# Pairing with an exposed strand on an acyl-CoA thioesterase

An exposed β-strand poses a mixed chemical problem. Its backbone needs hydrogen-bond partners, while its side chains mingle charge with grease. This site, on an acyl-CoA thioesterase from a Betaproteobacteria bacterium, adds a neighbouring helix with aromatic residues of its own.

Target sequence: MSGPRQTQGAAWHTRRTVRFAHCDPAGIVFYPRFFEIAHEAKEEWFRAVVGVPFQQFVGARGRGLPIVRLEADFLAASRHGDELDIAMSVAQLGRSSLHLHYAFGCGGEPRLAIRTVIVQTDLRTGRPVPIEGELRERIAAFRESGTLATGAQA

Starting 66-residue minibinder: LPENVKEGVPQPVFFIVPDPDDPDRFKIIGEIVSSPRKTLERFEEEFGLPVEIPPAEIQKELRKLI

This is the structural model for those sequences.
Amino acid sequence: MSGPRQTQGAAWHTRRTVRFAHCDPAGIVFYPRFFEIAHEAKEEWFRAVVGVPFQQFVGARGRGLPIVRLEADFLAASRHGDELDIAMSVAQLGRSSLHLHYAFGCGGEPRLAIRTVIVQTDLRTGRPVPIEGELRERIAAFRESGTLATGAQA
Amino acid sequence: LPENVKEGVPQPVFFIVPDPDDPDRFKIIGEIVSSPRKTLERFEEEFGLPVEIPPAEIQKELRKLI
Repeated sequence: MSGPRQTQGAAWHTRRTVRFAHCDPAGIVFYPRFFEIAHEAKEEWFRAVVGVPFQQFVGARGRGLPIVRLEADFLAASRHGDELDIAMSVAQLGRSSLHLHYAFGCGGEPRLAIRTVIVQTDLRTGRPVPIEGELRERIAAFRESGTLATGAQA
Repeated sequence: LPENVKEGVPQPVFFIVPDPDDPDRFKIIGEIVSSPRKTLERFEEEFGLPVEIPPAEIQKELRKLI
């Protein structure tokens, strides 16, 4: 018997192992490396949700999703060898803007929370472009129910 | 100001601010700003001291997200 779906928000997951190259001499992640990892996750998320490789979106369509505001909360240190779970969610879908949230955890312990506001932008002119059509439908479906480009659920 | 952070030009700038709820934690805030000095003052009022604008090398790294 199935009741109505109850969700705390759809999330897409990827995993990363903290490598030696991410860390300072004490074996603690040097914080800018998290943002490189987050950007890699964003590109994977985009392909999974929208169904188009991010480099094709940028190159062939001349569009970008630049960050216009970022907030990151460093909750606990991460160390060489940690297995990080990265959960990405869409907190808000605006006319040209998208609020992407990242939760980095290790063994269920929160390590880092990142909240970004991005604005779809025409890379030639630098002006905002409304999120419309299939792009909007795919992001909205993910936000509402975790639907991926393949039709699978996140 | 770091060499790649200018007054009067809208650009991404990253700040390290204290976590008001836990002195052993910190936050990073990045936004498009035209006045890094005024933004720093605003964050000092909002989050307390110290507020740091990381050096140019770190600004360059963080801007890769843009």

Every structure and binding effect here is computed, not measured. The binder starts with its second strand along the target's Val68 to Phe74 and its second helix against the target's helix. Each round makes substitutions in the incumbent, the best design so far.

## The pairing strand and the loop before it

Round 1. Is the Val33Thr variant predicted to retain less affinity than the starting design?

Result: No, it holds more, and becomes the incumbent. Neither side chain keeps steady contact with the target from this strand position. Binder Glu31 also stops nestling against target Arg69, so the contacts leave the gain unexplained.

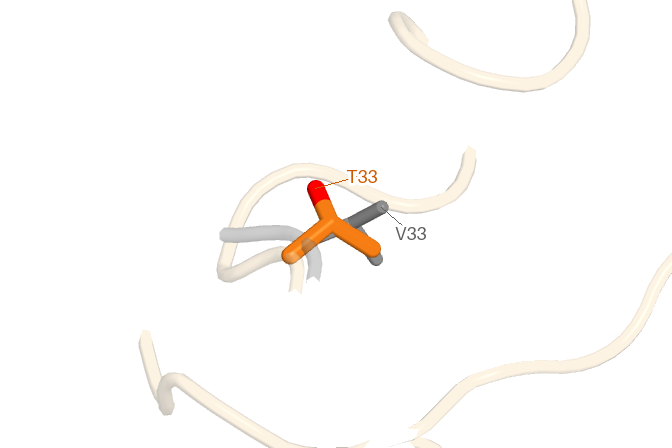
Val33Thr, with the old side chain gray and the new orange; target residues, blue in these close-ups, are too distant to appear. The close-ups each come from a single predicted structure, whose polar contacts are dashed; the discussion ignores those that don't recur across predictions.

Round 2. Does Phe26His leave the target bound more firmly in the model?

Result: No, far less firmly. On the binder's strand, Phe26 lies against target Tyr31 and Phe74 and shares a backbone hydrogen bond with Phe74. Histidine loses that bond and only grazes the target. Its smaller, polar ring probably suits this aromatic patch poorly.

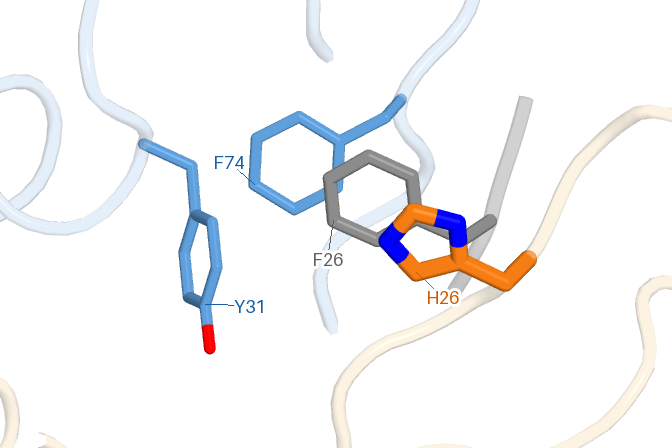
Phe26His beside target Tyr31 and Phe74.

Round 3. Is Arg25Met predicted to be better, worse or the same for binding?

Result: Much worse. Both side chains reach from the binder's loop to rest on target Leu75. The positive charge that methionine lacks may matter, though the contacts show no partner for it.

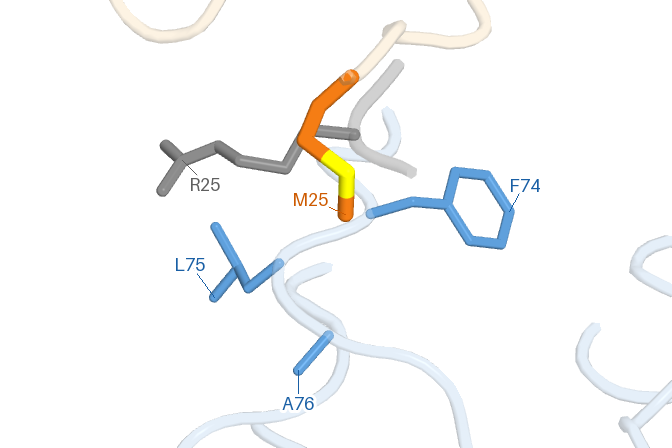
Arg25Met near target Phe74, Leu75 and Ala76.

Round 4. Which way does Phe26Glu shift predicted affinity?

Result: Downward. Glutamate gives up the Tyr31 contact and the backbone bond, merely brushing target Ala72 and Phe74. Binder Ile29 loses target Glu71, while binder Ile58 and Leu65 gain contacts. A carboxylate seems a poor substitute for a ring among aromatics.

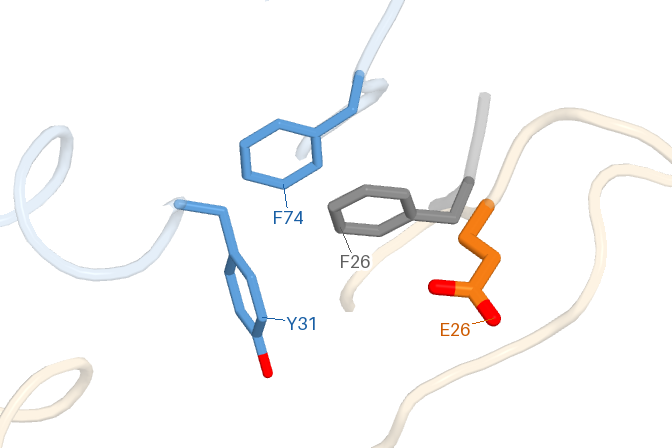
Phe26Glu with target Tyr31 and Phe74.

Round 5. With Arg25Trp and Lys64His together, is the binder expected to retain less affinity?

Result: Yes, it retains less. Tryptophan keeps the contact with target Leu75, and helix position 64 has no lasting contact either way. Binder Ile58 slips off target Phe30. Both substitutions remove a positive charge, and their effects cannot be separated.

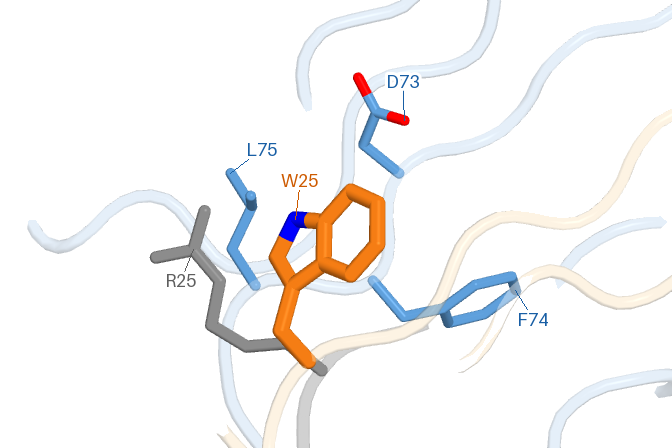
Arg25Trp alongside target Asp73, Phe74 and Leu75.

Round 6. Do Arg25Lys and Gly30Leu together give a firmer computed hold?

Result: Yes, firmer, and both carry forward. Lysine preserves the charge and the contact with target Leu75. On the strand, leucine keeps glycine's backbone bond to target Leu70 and adds nonpolar contact with Ile67 and Leu70. Binder Arg42 also no longer sits near the like-charged target Arg69. Added burial is a plausible benefit, but neither substitution is tested alone.

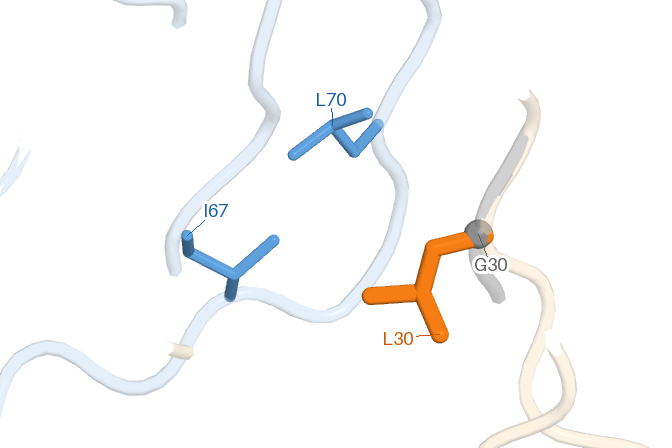
Gly30Leu next to target Ile67 and Leu70.

## The second helix and an outlying loop

Round 7. Is Gly48Asn better, worse or the same for modelled binding?

Result: About the same, so the incumbent stays. Neither residue engages the target from this binder loop, which probably explains the indifference.

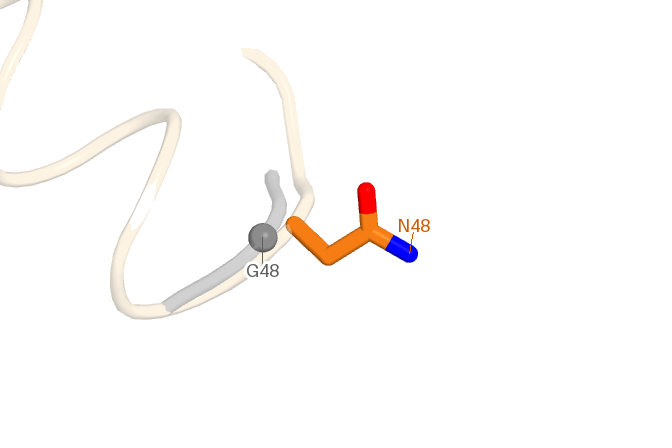
Gly48Asn, with no target residue near enough to draw.

Round 8. In which direction should Glu61Pro move predicted affinity?

Result: Sharply downward. Binder Glu61 forms a salt bridge with target Arg33, whereas proline makes no steady contact. Binder Phe26 and Leu62 also lose target Tyr31. Proline lacks the backbone NH a helix uses, so distortion may compound the lost charge.

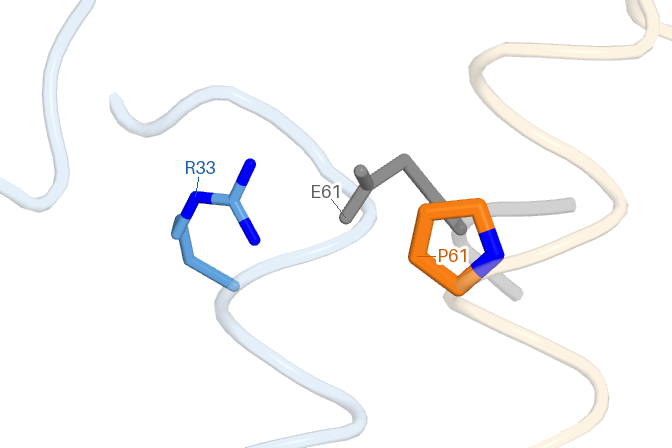
Glu61Pro opposite target Arg33.

Round 9. Does the Leu62Tyr variant retain less computed affinity?

Result: Yes, far less. From the binder's helix, both residues meet target Tyr31, Pro32 and Phe35, but binder Leu30 now loses target Ile67. The bulkier, hydroxyl-bearing ring may fit awkwardly enough to disturb nearby packing.

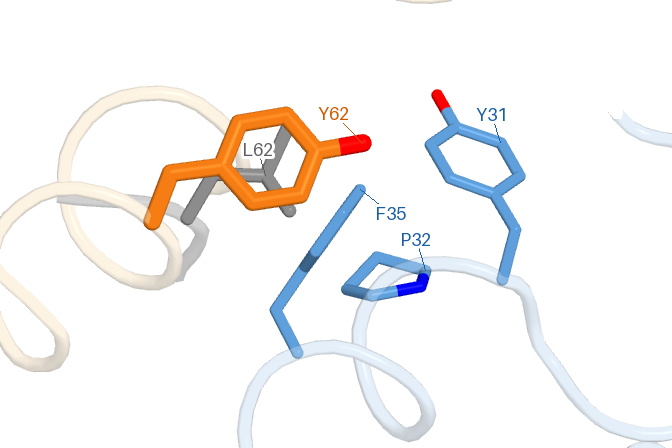
Leu62Tyr against target Tyr31, Pro32 and Phe35.

## Across the strand and helix faces

Round 10. Is Leu30Glu expected to hold the target more firmly?

Result: No, less firmly. Glutamate keeps the backbone pairing with target Leu70 and adds a hydrogen bond to its backbone, but sheds the nonpolar contacts with Ile67 and Leu70. Binder Glu31 loses its salt bridge to target Arg69, and binder Ile32 leaves target Val68. The extra bond apparently cannot repay these losses.

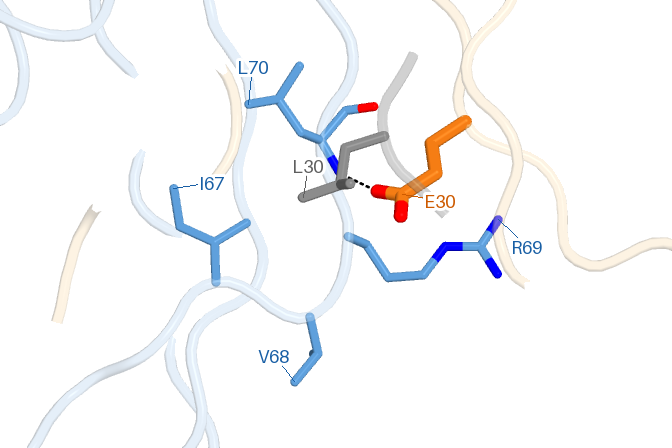
Leu30Glu along target Ile67, Val68, Arg69 and Leu70.

Round 11. Is Ile29Val predicted to bind better, worse or the same?

Result: About the same, and isoleucine stays. It leans on target Glu71, while the shorter valine only skims Leu70 and Glu71. Both are β-branched and suit a strand, so that contact seems to add little.

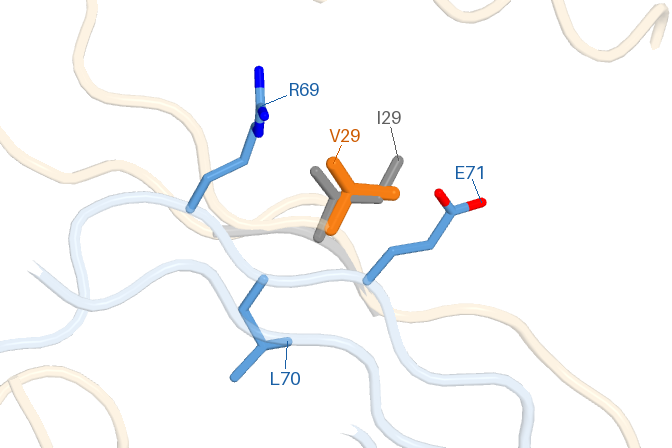
Ile29Val near target Arg69, Leu70 and Glu71.

Round 12. Which way does Ile58Tyr push modelled affinity?

Result: Neither way appreciably, and the incumbent stands. On the binder's helix, isoleucine touches target Phe30, while tyrosine reaches Tyr31 too. Binder Ile16 loses Tyr31, so one contact may simply replace another.

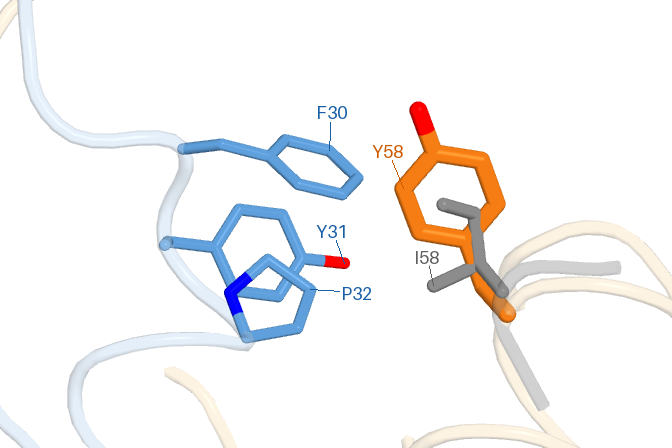
Ile58Tyr beside target Phe30, Tyr31 and Pro32.

Round 13. Is the Leu62Lys variant predicted to retain less affinity?

Result: Yes, much less. Lysine abandons target Tyr31, Pro32 and Phe35, and the interface rearranges. Binder Leu30 and Ile58 lose nonpolar contacts, and binder Arg42 nears target Arg69 again. Binder Phe14 gains a contact and Ile32 a backbone bond, without rescuing the design. Burying a charge in this greasy patch is probably too costly.

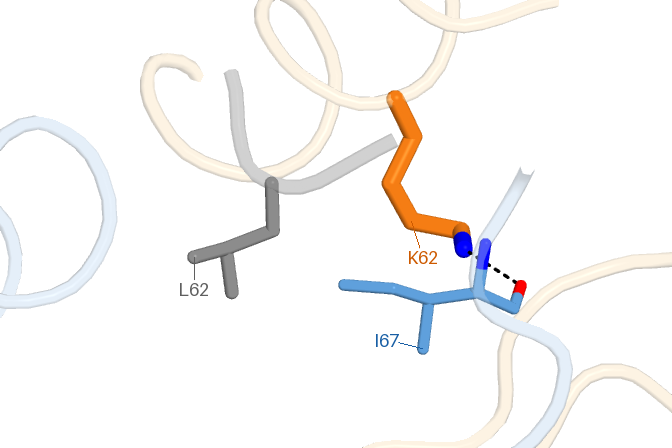
Leu62Lys with target Ile67, the old binder overlaid on the new pose.

Round 14. Does Lys27Phe tighten the computed hold on the target?

Result: No, it loosens it greatly. On the binder's strand, Lys27 forms a salt bridge with target Asp73, despite the like-charged Arg115 nearby. Phenylalanine lies over target Glu71, Ala72 and Asp73 but cannot pair with a charge, and binder Glu31 loses its bridge to Arg69. This acidic stretch appears to prefer a cation.

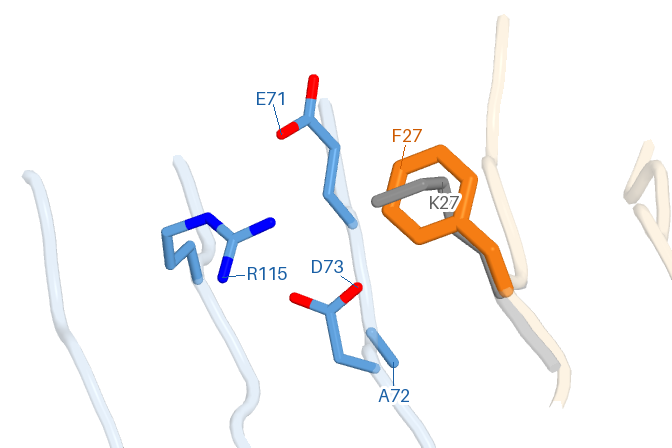
Lys27Phe among target Glu71, Ala72, Asp73 and Arg115.

Round 15. Is Pro54Leu better, worse or the same for predicted binding?

Result: Better, making a new incumbent. Either residue only grazes target Tyr31 from this binder loop, and binder Ile16 and Leu62 lose their contacts with it. The contacts do not account for the improvement.

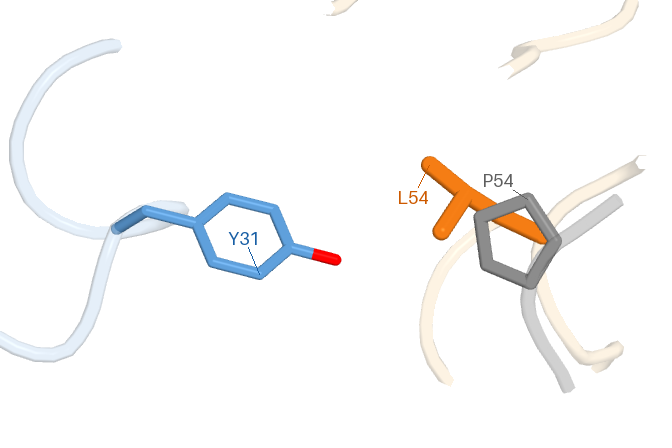
Pro54Leu near target Tyr31.

Round 16. In which direction does Lys27Asn shift expected affinity?

Result: Steeply downward. No reliable bound arrangement emerges, so the new contacts are unknown. Short, neutral asparagine cannot reproduce the salt bridge to target Asp73, which suggests that polarity alone is insufficient.

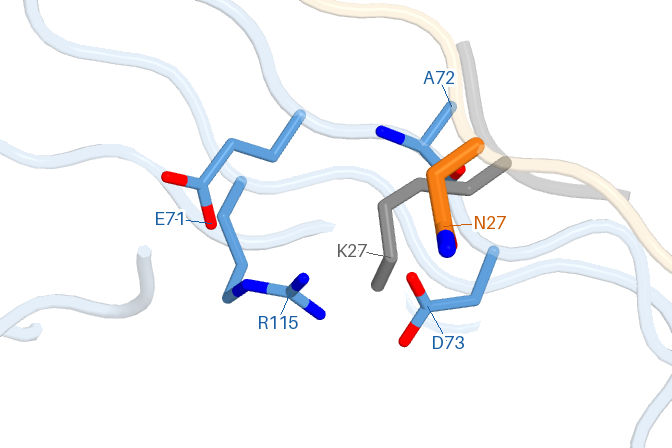
Lys27Asn with target Glu71, Ala72, Asp73 and Arg115.

Round 17. Does the Phe26Leu variant retain less affinity in the model?

Result: Yes, it retains less. Leucine keeps both the backbone bond and side-chain contact with target Phe74, but misses Tyr31. Like histidine and glutamate, it fails to span the two target rings, suggesting that phenylalanine's reach matters alongside its greasiness.

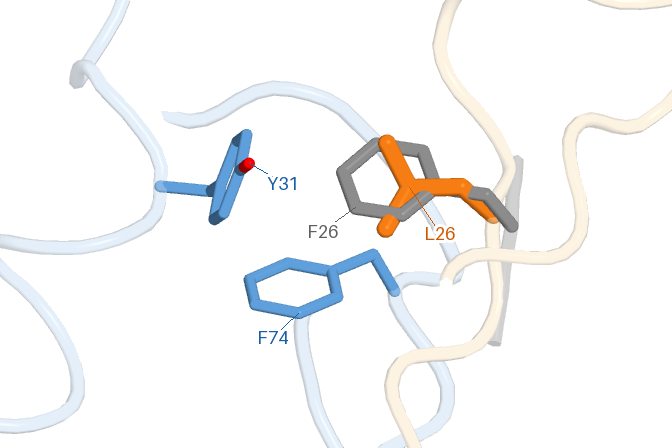
Phe26Leu beside target Tyr31 and Phe74.

## The whole interface

The best design comes from round 15 and carries Arg25Lys, Gly30Leu, Val33Thr and Pro54Leu. It is predicted to bind far better than the start, with a confidently modelled interface.

Final sequence: LPENVKEGVPQPVFFIVPDPDDPDKFKIILEITSSPRKTLERFEEEFGLPVEILPAEIQKELRKLI

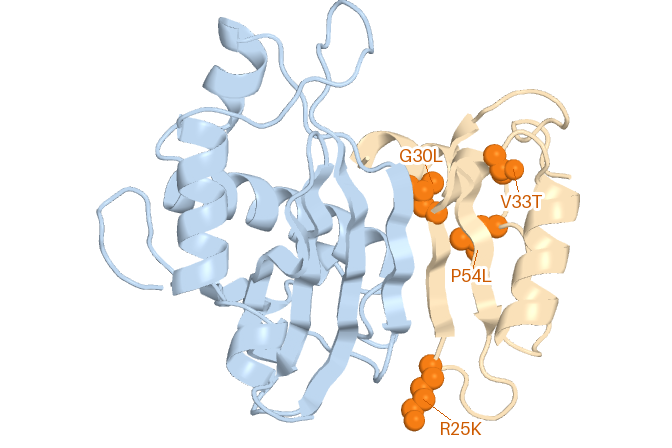
The final complex, with the target pale blue, the binder pale orange and side chains that differ from the start as orange spheres.

The predictions favor a binder strand whose positions 26, 28 and 30 pair with the backbone of target Phe74, Ala72 and Leu70. These positions carry nonpolar side chains: phenylalanine at 26 spans target Tyr31 and Phe74, leucine at 30 covers Ile67 and Leu70, and the untested Ile28 meets Tyr31, Phe35 and Phe74. On the binder's helix, leucine at 62 suits target Pro32 and Phe35.

Around this core, the models favor complementary charges: binder Lys27 for target Asp73, Glu61 for Arg33 and, though never varied, Glu31 for Arg69. A long cationic side chain seems preferred at 25. Thr33 and Leu54 help for unclear reasons, while 29, 48 and 58 tolerate the substitutions tried. The predictions argue against charge at 26, 30 or 62, smaller side chains at 26, tyrosine at 62, neutral residues at 27 and proline at 61.